Mutating an antibody Fv against a cytidine deaminase

The target was a cytidine deaminase from Halobacteriales.

Target sequence: MDDADLLAAAREATANAHVPYSEYQVGAALETADGTVFTGCNIENANYSNSLHAEEVAIAEAVKNGHDEFAQVAVTSSERDGVLPCGMCRQTFTEFCDDDFRVLCDEDDDPAEYRLGDLLPDAITAETLGR

Starting antibody Fv: VH: EVQLQESGPSLVKPSQTLSLTCSVTGDSEGRSRRSWIRKFPGNKLEYMGYINPGGRQHYHPSLKSRISITRDTSKNQHYLQLSSVTTEDTATYYCANRNLSYWGEGTLVTVSA VL: DIVLTQSPATLSVTPGDSVSLSCRASQSVYLNLHWYQQKSHESPRLLIKYASTLESGIPSRFSGSGSGTDFTLSINSVETEDFGMYFCQQSYSISRTFGGGTKLEIK

Predicted starting complex, target first:
Amino acid sequence: MDDADLLAAAREATANAHVPYSEYQVGAALETADGTVFTGCNIENANYSNSLHAEEVAIAEAVKNGHDEFAQVAVTSSERDGVLPCGMCRQTFTEFCDDDFRVLCDEDDDPAEYRLGDLLPDAITAETLGR
Amino acid sequence: EVQLQESGPSLVKPSQTLSLTCSVTGDSEGRSRRSWIRKFPGNKLEYMGYINPGGRQHYHPSLKSRISITRDTSKNQHYLQLSSVTTEDTATYYCANRNLSYWGEGTLVTVSA
Amino acid sequence: DIVLTQSPATLSVTPGDSVSLSCRASQSVYLNLHWYQQKSHESPRLLIKYASTLESGIPSRFSGSGSGTDFTLSINSVETEDFGMYFCQQSYSISRTFGGGTKLEIK
Repeated sequence: MDDADLLAAAREATANAHVPYSEYQVGAALETADGTVFTGCNIENANYSNSLHAEEVAIAEAVKNGHDEFAQVAVTSSERDGVLPCGMCRQTFTEFCDDDFRVLCDEDDDPAEYRLGDLLPDAITAETLGR
Repeated sequence: EVQLQESGPSLVKPSQTLSLTCSVTGDSEGRSRRSWIRKFPGNKLEYMGYINPGGRQHYHPSLKSRISITRDTSKNQHYLQLSSVTTEDTATYYCANRNLSYWGEGTLVTVSA
Repeated sequence: DIVLTQSPATLSVTPGDSVSLSCRASQSVYLNLHWYQQKSHESPRLLIKYASTLESGIPSRFSGSGSGTDFTLSINSVETEDFGMYFCQQSYSISRTFGGGTKLEIK
């Protein structure tokens, strides 16, 4: 799926977000290594630190359906503010992805691309722990 | 751009191992998944499994005890081995790229005494 | 396994007719449904990816629609080169599956 279509899928996913406290909708679209697309949206609760993130909802669905290799994720918010995966979401991606995993976001009307290795250069990984 | 070609025997006896080679040309995708699919008489298609660039495999659960997919990156080839074949394994065998956008020409393998 | 049910099994038409082929999934696959054509003595050819995205080089008379469980492949003004088998394929599960196919044949 090209970058614009993947970002559009992430934007569509924001519509189902459960965000009664912040009203900040986040959507994610995750593409597997073989091109399969899963989406997610955030689910808040009154204890914000325990809210479920859009990216983790998408990866949970993918893993539930047998996918464990990923190529890229698009993340967007209702504010289109260039939102990126949080530190915990970045760490979750290192369980399945290498440094070349693409992270797409939209800042204003301009898409931006990052590599996982640039966002989390010294992450603790299964490889690090298994040495 | 990518071209795939299956090769191997067209006739295999029951209880033997079916072995096929997929050769890939026109290739910048040496780091992508490689798949095997088969088409039975009666037009039923079955996804058999894949091997990823790192050598990790995934197999259809019904084949898991009999199938092996391997690759040789230096030759840009991947291989299918299916052990203990029966006449029910008679099919046209295809190799394909990671998202099944490019397929080989297919090779008919008949399992017959 | 996710079962894909294609209907009709056979569709007999005259060149110039417009047709629709159905694929129904046993559970939601979101947009992860792809359409293939297989003519006699040829390998499968990808026509439509992600339910509605036309693959490069495929004539614009082909189109796809649907999401979730119900998908349609449409051919506007069938040409003689279009006769053959049509398969849907889902990638939502890592264990990819194909529909049983629809045979498009000349009336």

All the structures and binding effects described here were predicted by computation, and none was measured.

The first round combined heavy Arg33Gly, heavy Arg56Leu and light Asn32Gln, with each chain numbered sequentially. The result was a large predicted loss. In the starting design, heavy Arg33 formed salt bridges with target Asp34 and Glu69, heavy Arg56 paired with target Asp68, and light Asn32 hydrogen-bonded to the backbone of target Val37. The variant could not be placed reliably on the target. Removing two positive charges from an acidic patch was a plausible cause, although the longer glutamine may also have contributed. The starting sequence remained the working design.

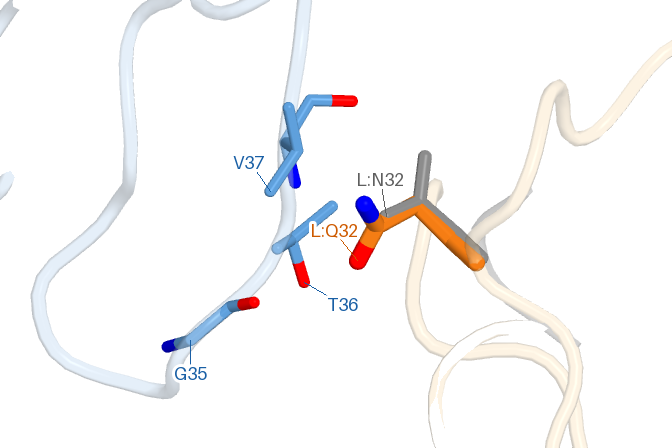
Light Asn32Gln is overlaid on the earlier pose near target Gly35, Thr36 and Val37, with the old side chain gray, the new one orange and target residues blue. Only one of the repeated predictions is pictured each time, with dashes for its possible hydrogen bonds; the description keeps to bonds found in a majority of the models.

Round two tried heavy Arg98Gly, light Asn32Ile and light Tyr92His, and this variant was predicted to bind far more weakly. Heavy Arg98 had only grazed the target, but light Tyr92 had lain against target Phe38, Glu61 and Asn65, hydrogen-bonding to the last two. Histidine has a shorter reach, and isoleucine lacks the amide of light Asn32. With no dependable complex to inspect, the effects could not be separated.

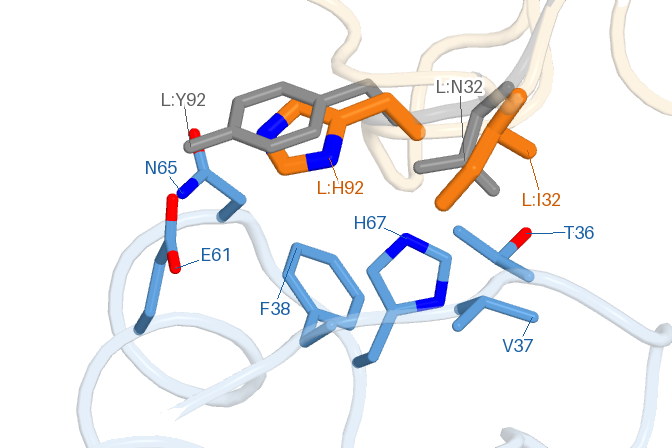
Light Tyr92His and Asn32Ile are overlaid on the earlier pose beside target Thr36, Val37, Phe38, Glu61 and Asn65.

Next came three light-chain mutations, Tyr30Leu, Tyr50His and Tyr92Ser. Together they were expected to reduce affinity sharply. Light Tyr30 had rested on target Val37 and Thr39, while light Tyr50 had covered target Met1, Gly35 and Val37 and hydrogen-bonded to the backbone there. Each light-chain binding loop thus traded a tyrosine for something smaller, probably giving up packing surface, and no clear binding mode emerged.

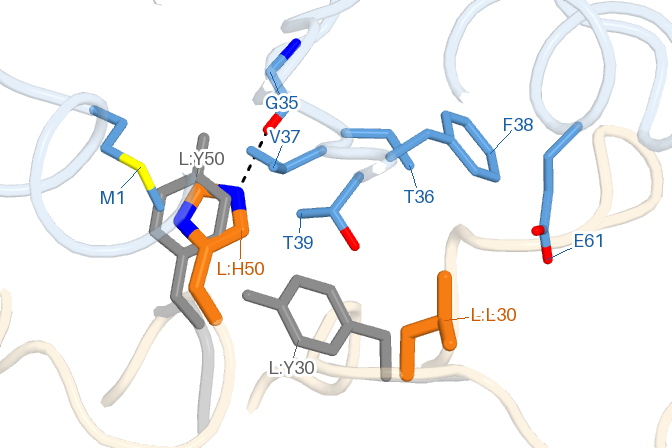
Light Tyr50His and Tyr30Leu appear with target residues including Met1, Gly35, Val37 and Thr39.

In round four, heavy Gly54Ser left predicted binding essentially unchanged. Neither glycine nor serine at this CDR-H2 position made a lasting contact with the target, so the added hydroxyl apparently had little to offer. The mutation was not kept.

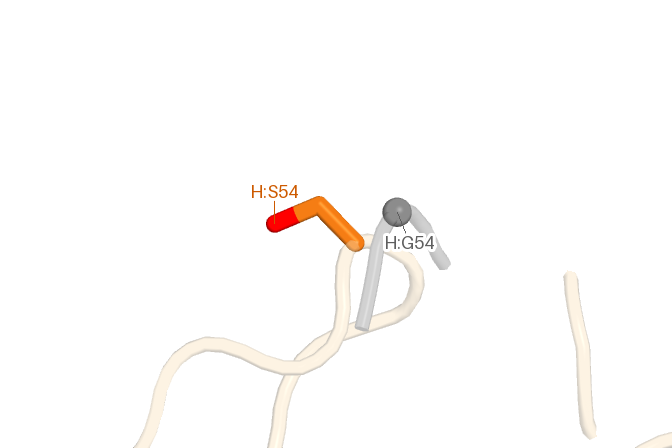
Heavy Gly54Ser is shown with no target residue near enough to draw.

Round five made the single mutation light Tyr92Phe, which brought a large predicted loss. Phenylalanine kept the aromatic ring at this CDR-L3 position and lacked only the hydroxyl, yet the antibody no longer settled convincingly on the target. This suggested that the tyrosine's hydrogen bonds to target Glu61 and Asn65 were central, and that a ring beside target Phe38 was insufficient by itself.

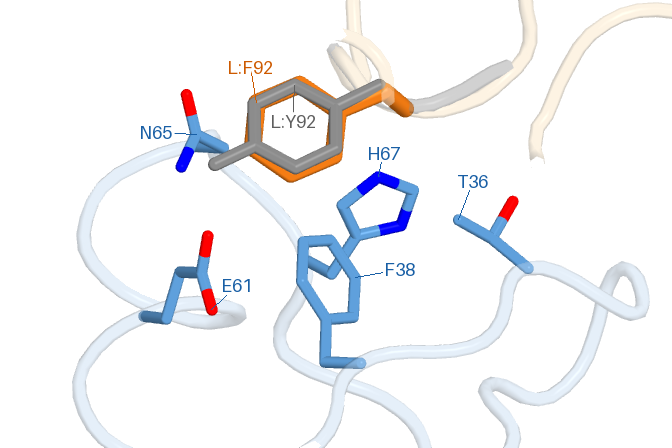
Light Tyr92Phe is superimposed on the earlier pose among target Phe38, Glu61, Asn65 and His67.

With heavy Arg56Ala, light Ser93Thr and light Ile94Lys, the sixth variant was predicted to bind much more weakly. Light Ile94 had packed against target Gly66 and His67, whereas light Ser93 had made only glancing contact. Alanine could not preserve the salt bridge to target Asp68, and lysine put a charge where a hydrophobic side chain had been. Either could have mattered, but the new complex was too uncertain to tell.

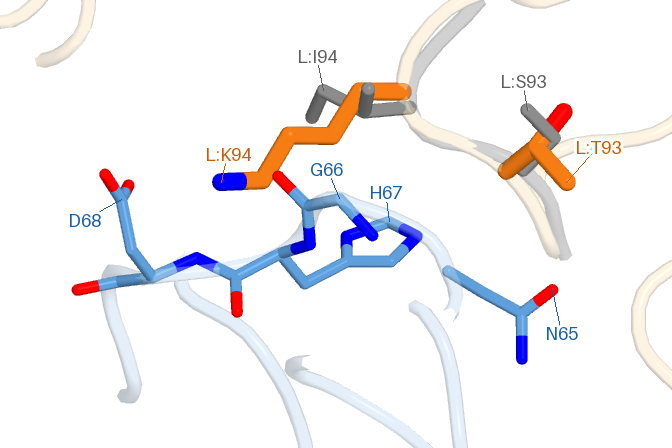
Light Ile94Lys and Ser93Thr are laid over the earlier pose beside target Asn65, Gly66, His67 and Asp68.

Round seven joined heavy Tyr50Thr with light Tyr30Thr and light Tyr92Gly, and a steep predicted loss followed. Heavy Tyr50 had merely brushed target Glu69, while both light-chain tyrosines had packed against the target. The variant had no trustworthy placement. Given round five, deleting the side chain of light Tyr92 could have been enough, though this round did not isolate it.

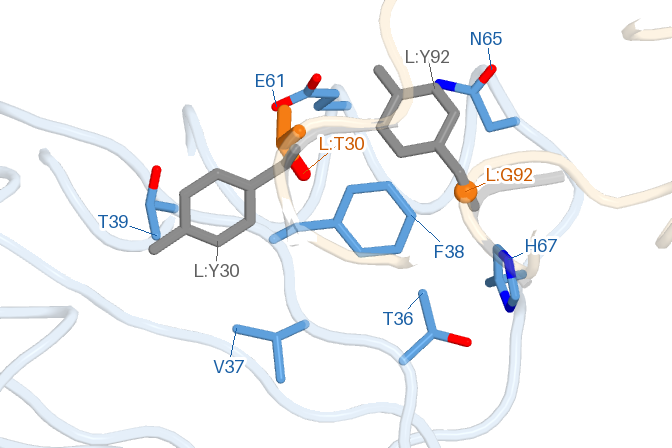
Light Tyr92Gly and Tyr30Thr are overlaid on the earlier pose near target Val37, Phe38, Thr39, Glu61 and Asn65.

The eighth round, heavy Arg56Gly with light Tyr92Lys and light Arg96Tyr, was expected to reduce affinity greatly. Light Arg96 had held target Asp34 through a salt bridge and a hydrogen bond to its backbone. The new contacts could not be established, but the mutations removed positive partners for target Asp34 and Asp68 along with the ring and hydroxyl of light Tyr92.

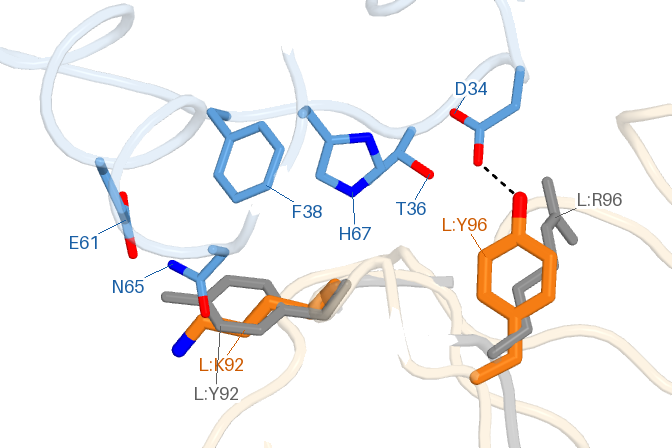
Light Tyr92Lys and Arg96Tyr are shown with target residues including Asp34, Phe38, Glu61 and Asn65.

Round nine tested light Ile94Ser alone. The antibody was predicted to bind far more weakly, and its position on the target became uncertain. The isoleucine had made a backbone-to-backbone hydrogen bond with target Asn65, which serine could in principle also make. The likelier problem was therefore the missing bulk against target Gly66 and His67, or a change in loop shape. The working design was still the starting sequence.

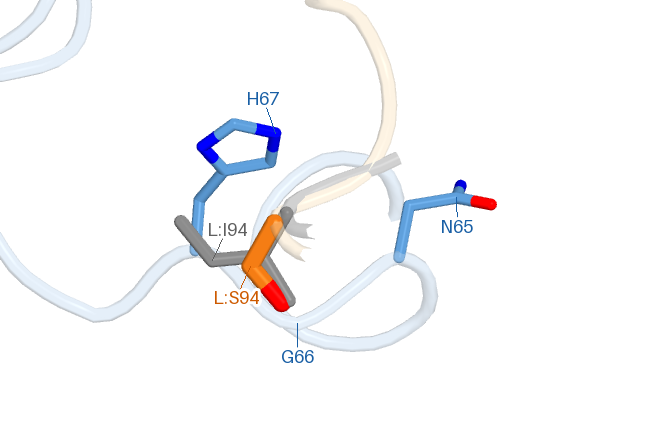
Light Ile94Ser is superimposed on the earlier pose next to target Asn65, Gly66 and His67.

Round ten introduced heavy Asn52Ser, heavy Arg98Ala and light Ser93Gln, for a predicted gain. In CDR-H3, heavy Ala98 packed against target Asp34, which the arginine had only skimmed. Heavy Ser52 gave up the asparagine's hydrogen bond to target Glu69, but heavy Arg56 now leaned on that glutamate. Light Gln93 stayed peripheral. Smaller side chains may have let the heavy chain fit the acidic patch better, although no single mutation could be credited. All three entered the working design.

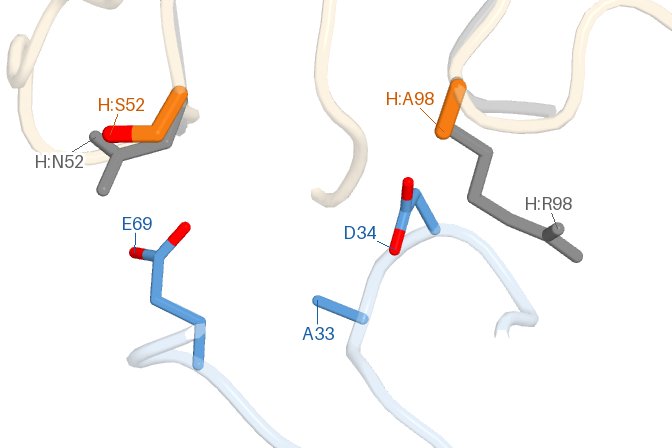
Heavy Arg98Ala and Asn52Ser appear beside target Ala33, Asp34 and Glu69.

The eleventh variant added heavy Arg56Lys, light Leu31Phe and light Arg96Lys, and was predicted to bind more tightly. In CDR-L1, light Leu31 had made no stable contact, whereas phenylalanine reached target Met1 and Val37. Heavy Lys56 kept the salt bridge to target Asp68 but let go of Glu69. Light Lys96 kept the bridge to target Asp34 without the backbone hydrogen bond, and heavy Arg33 and Ala98 stopped packing against that aspartate. The new hydrophobic contact may have outweighed these losses, but it was not tested alone. All three mutations were carried forward.

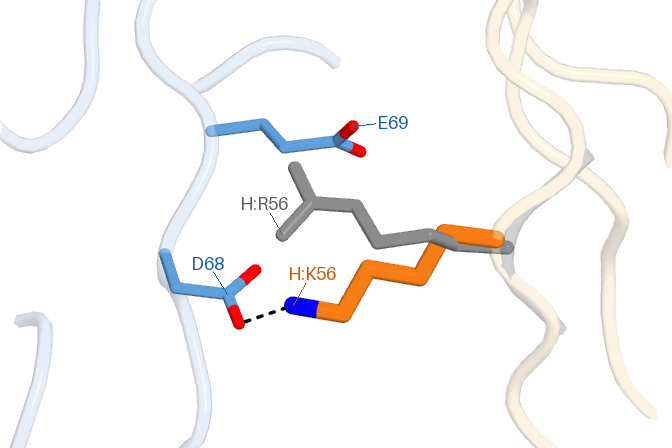
Heavy Arg56Lys is shown with target Asp68 and Glu69.

Heavy Gln57Thr, heavy Asn99Pro and light Gln93His made up round twelve, which was expected to reduce affinity. Heavy position 57 stayed off the target, and heavy position 99 still only grazed target Asp34. Light His93 gained packing against target Asn65, and heavy Ala98 regained it against target Asp34 as light Lys96 lost it. These contacts did not explain the result, and the mutations were dropped.

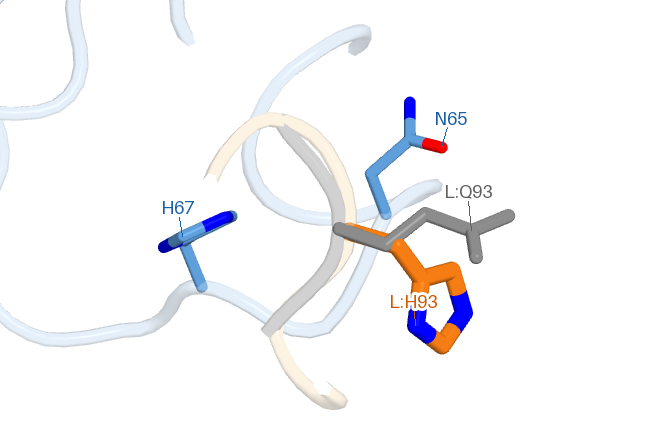
Light Gln93His is drawn beside target Asn65 and His67.

In round thirteen, light Tyr50Lys gave a predicted loss. Like the tyrosine in CDR-L2, lysine lay against target Met1, Gly35 and Val37 and hydrogen-bonded to the Gly35 backbone. It even added a salt bridge to target Glu31. A flat, rigid ring probably covered this largely nonpolar patch better than a flexible, charged chain, and the working design kept its tyrosine.

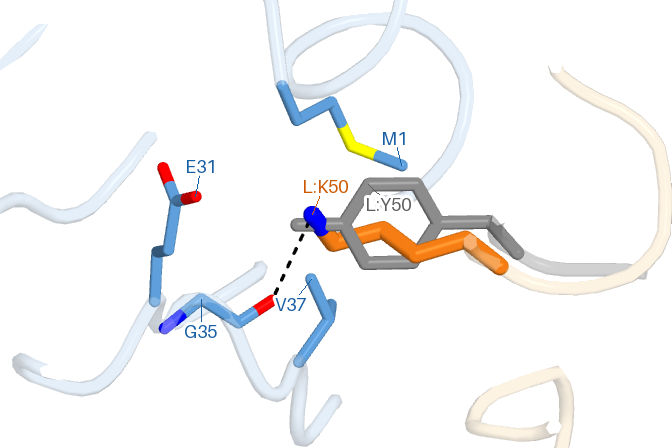
Light Tyr50Lys appears among target Met1, Glu31, Gly35 and Val37.

Round fourteen made light Tyr30Thr on its own, and it was expected to enhance affinity. Although this tyrosine had touched target Val37 and Thr39 at the start, it had no consistent contact in the working design. Threonine made only faint contact with target Glu61, too little to explain the gain. Perhaps the smaller residue left room for neighbouring light Phe31, which now lay against target Val37 and Thr39. The mutation, previously part of the losing combination in round seven, was kept.

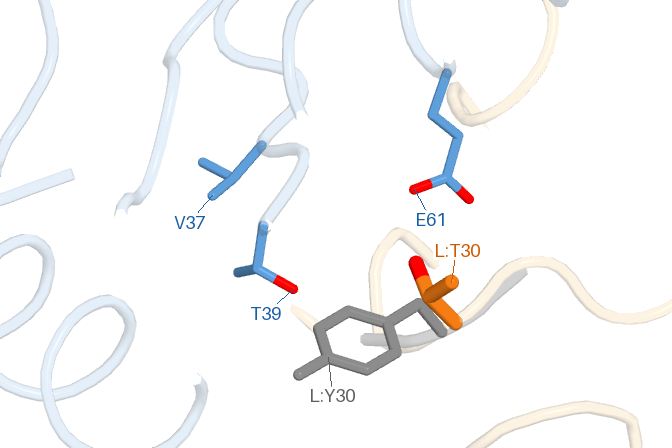
Light Tyr30Thr is shown near target Val37, Thr39 and Glu61.

That variant was the best overall, with a confidently modelled interface, and was predicted to bind far more tightly than the start. It carried heavy Asn52Ser, Arg56Lys and Arg98Ala, and light Tyr30Thr, Leu31Phe, Ser93Gln and Arg96Lys.

Final design: VH: EVQLQESGPSLVKPSQTLSLTCSVTGDSEGRSRRSWIRKFPGNKLEYMGYISPGGKQHYHPSLKSRISITRDTSKNQHYLQLSSVTTEDTATYYCANANLSYWGEGTLVTVSA VL: DIVLTQSPATLSVTPGDSVSLSCRASQSVTFNLHWYQQKSHESPRLLIKYASTLESGIPSRFSGSGSGTDFTLSINSVETEDFGMYFCQQSYQISKTFGGGTKLEIK

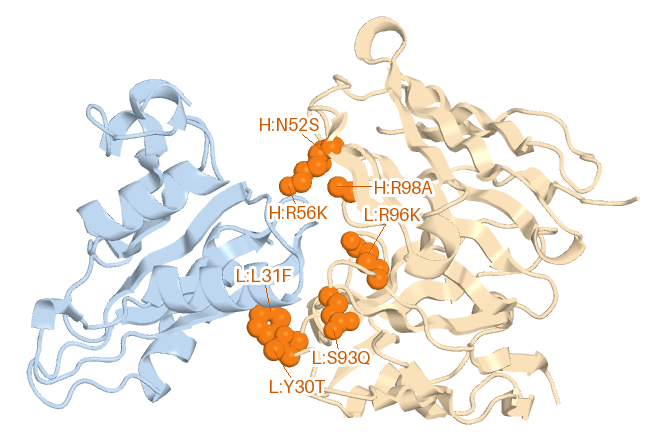
The final complex is shown with the target pale blue, the antibody pale orange and the side chains that differ from the start as orange spheres.

So what did this target want from a binder? The predictions favored tyrosine at light 92, hydroxyl included, a bulky hydrophobic residue such as isoleucine at light 94, and tyrosine over lysine at light 50. They also favored a small threonine at light 30 once phenylalanine occupied light 31. Light Asn32 and Ser91 supplied hydrogen bonds to the target strand at Thr36 and Val37, though neither was tested alone.

Opposite target Asp34, Asp68 and Glu69, the favored designs kept positive charges at heavy 33, heavy 56 and light 96, with lysine acceptable at the last two, alongside small residues at heavy 52 and 98. Those preferences rested on combined mutations and were less certain. The predictions argued against stripping those charges and, most clearly, against replacing light Tyr92 or making light Ile94 small and polar.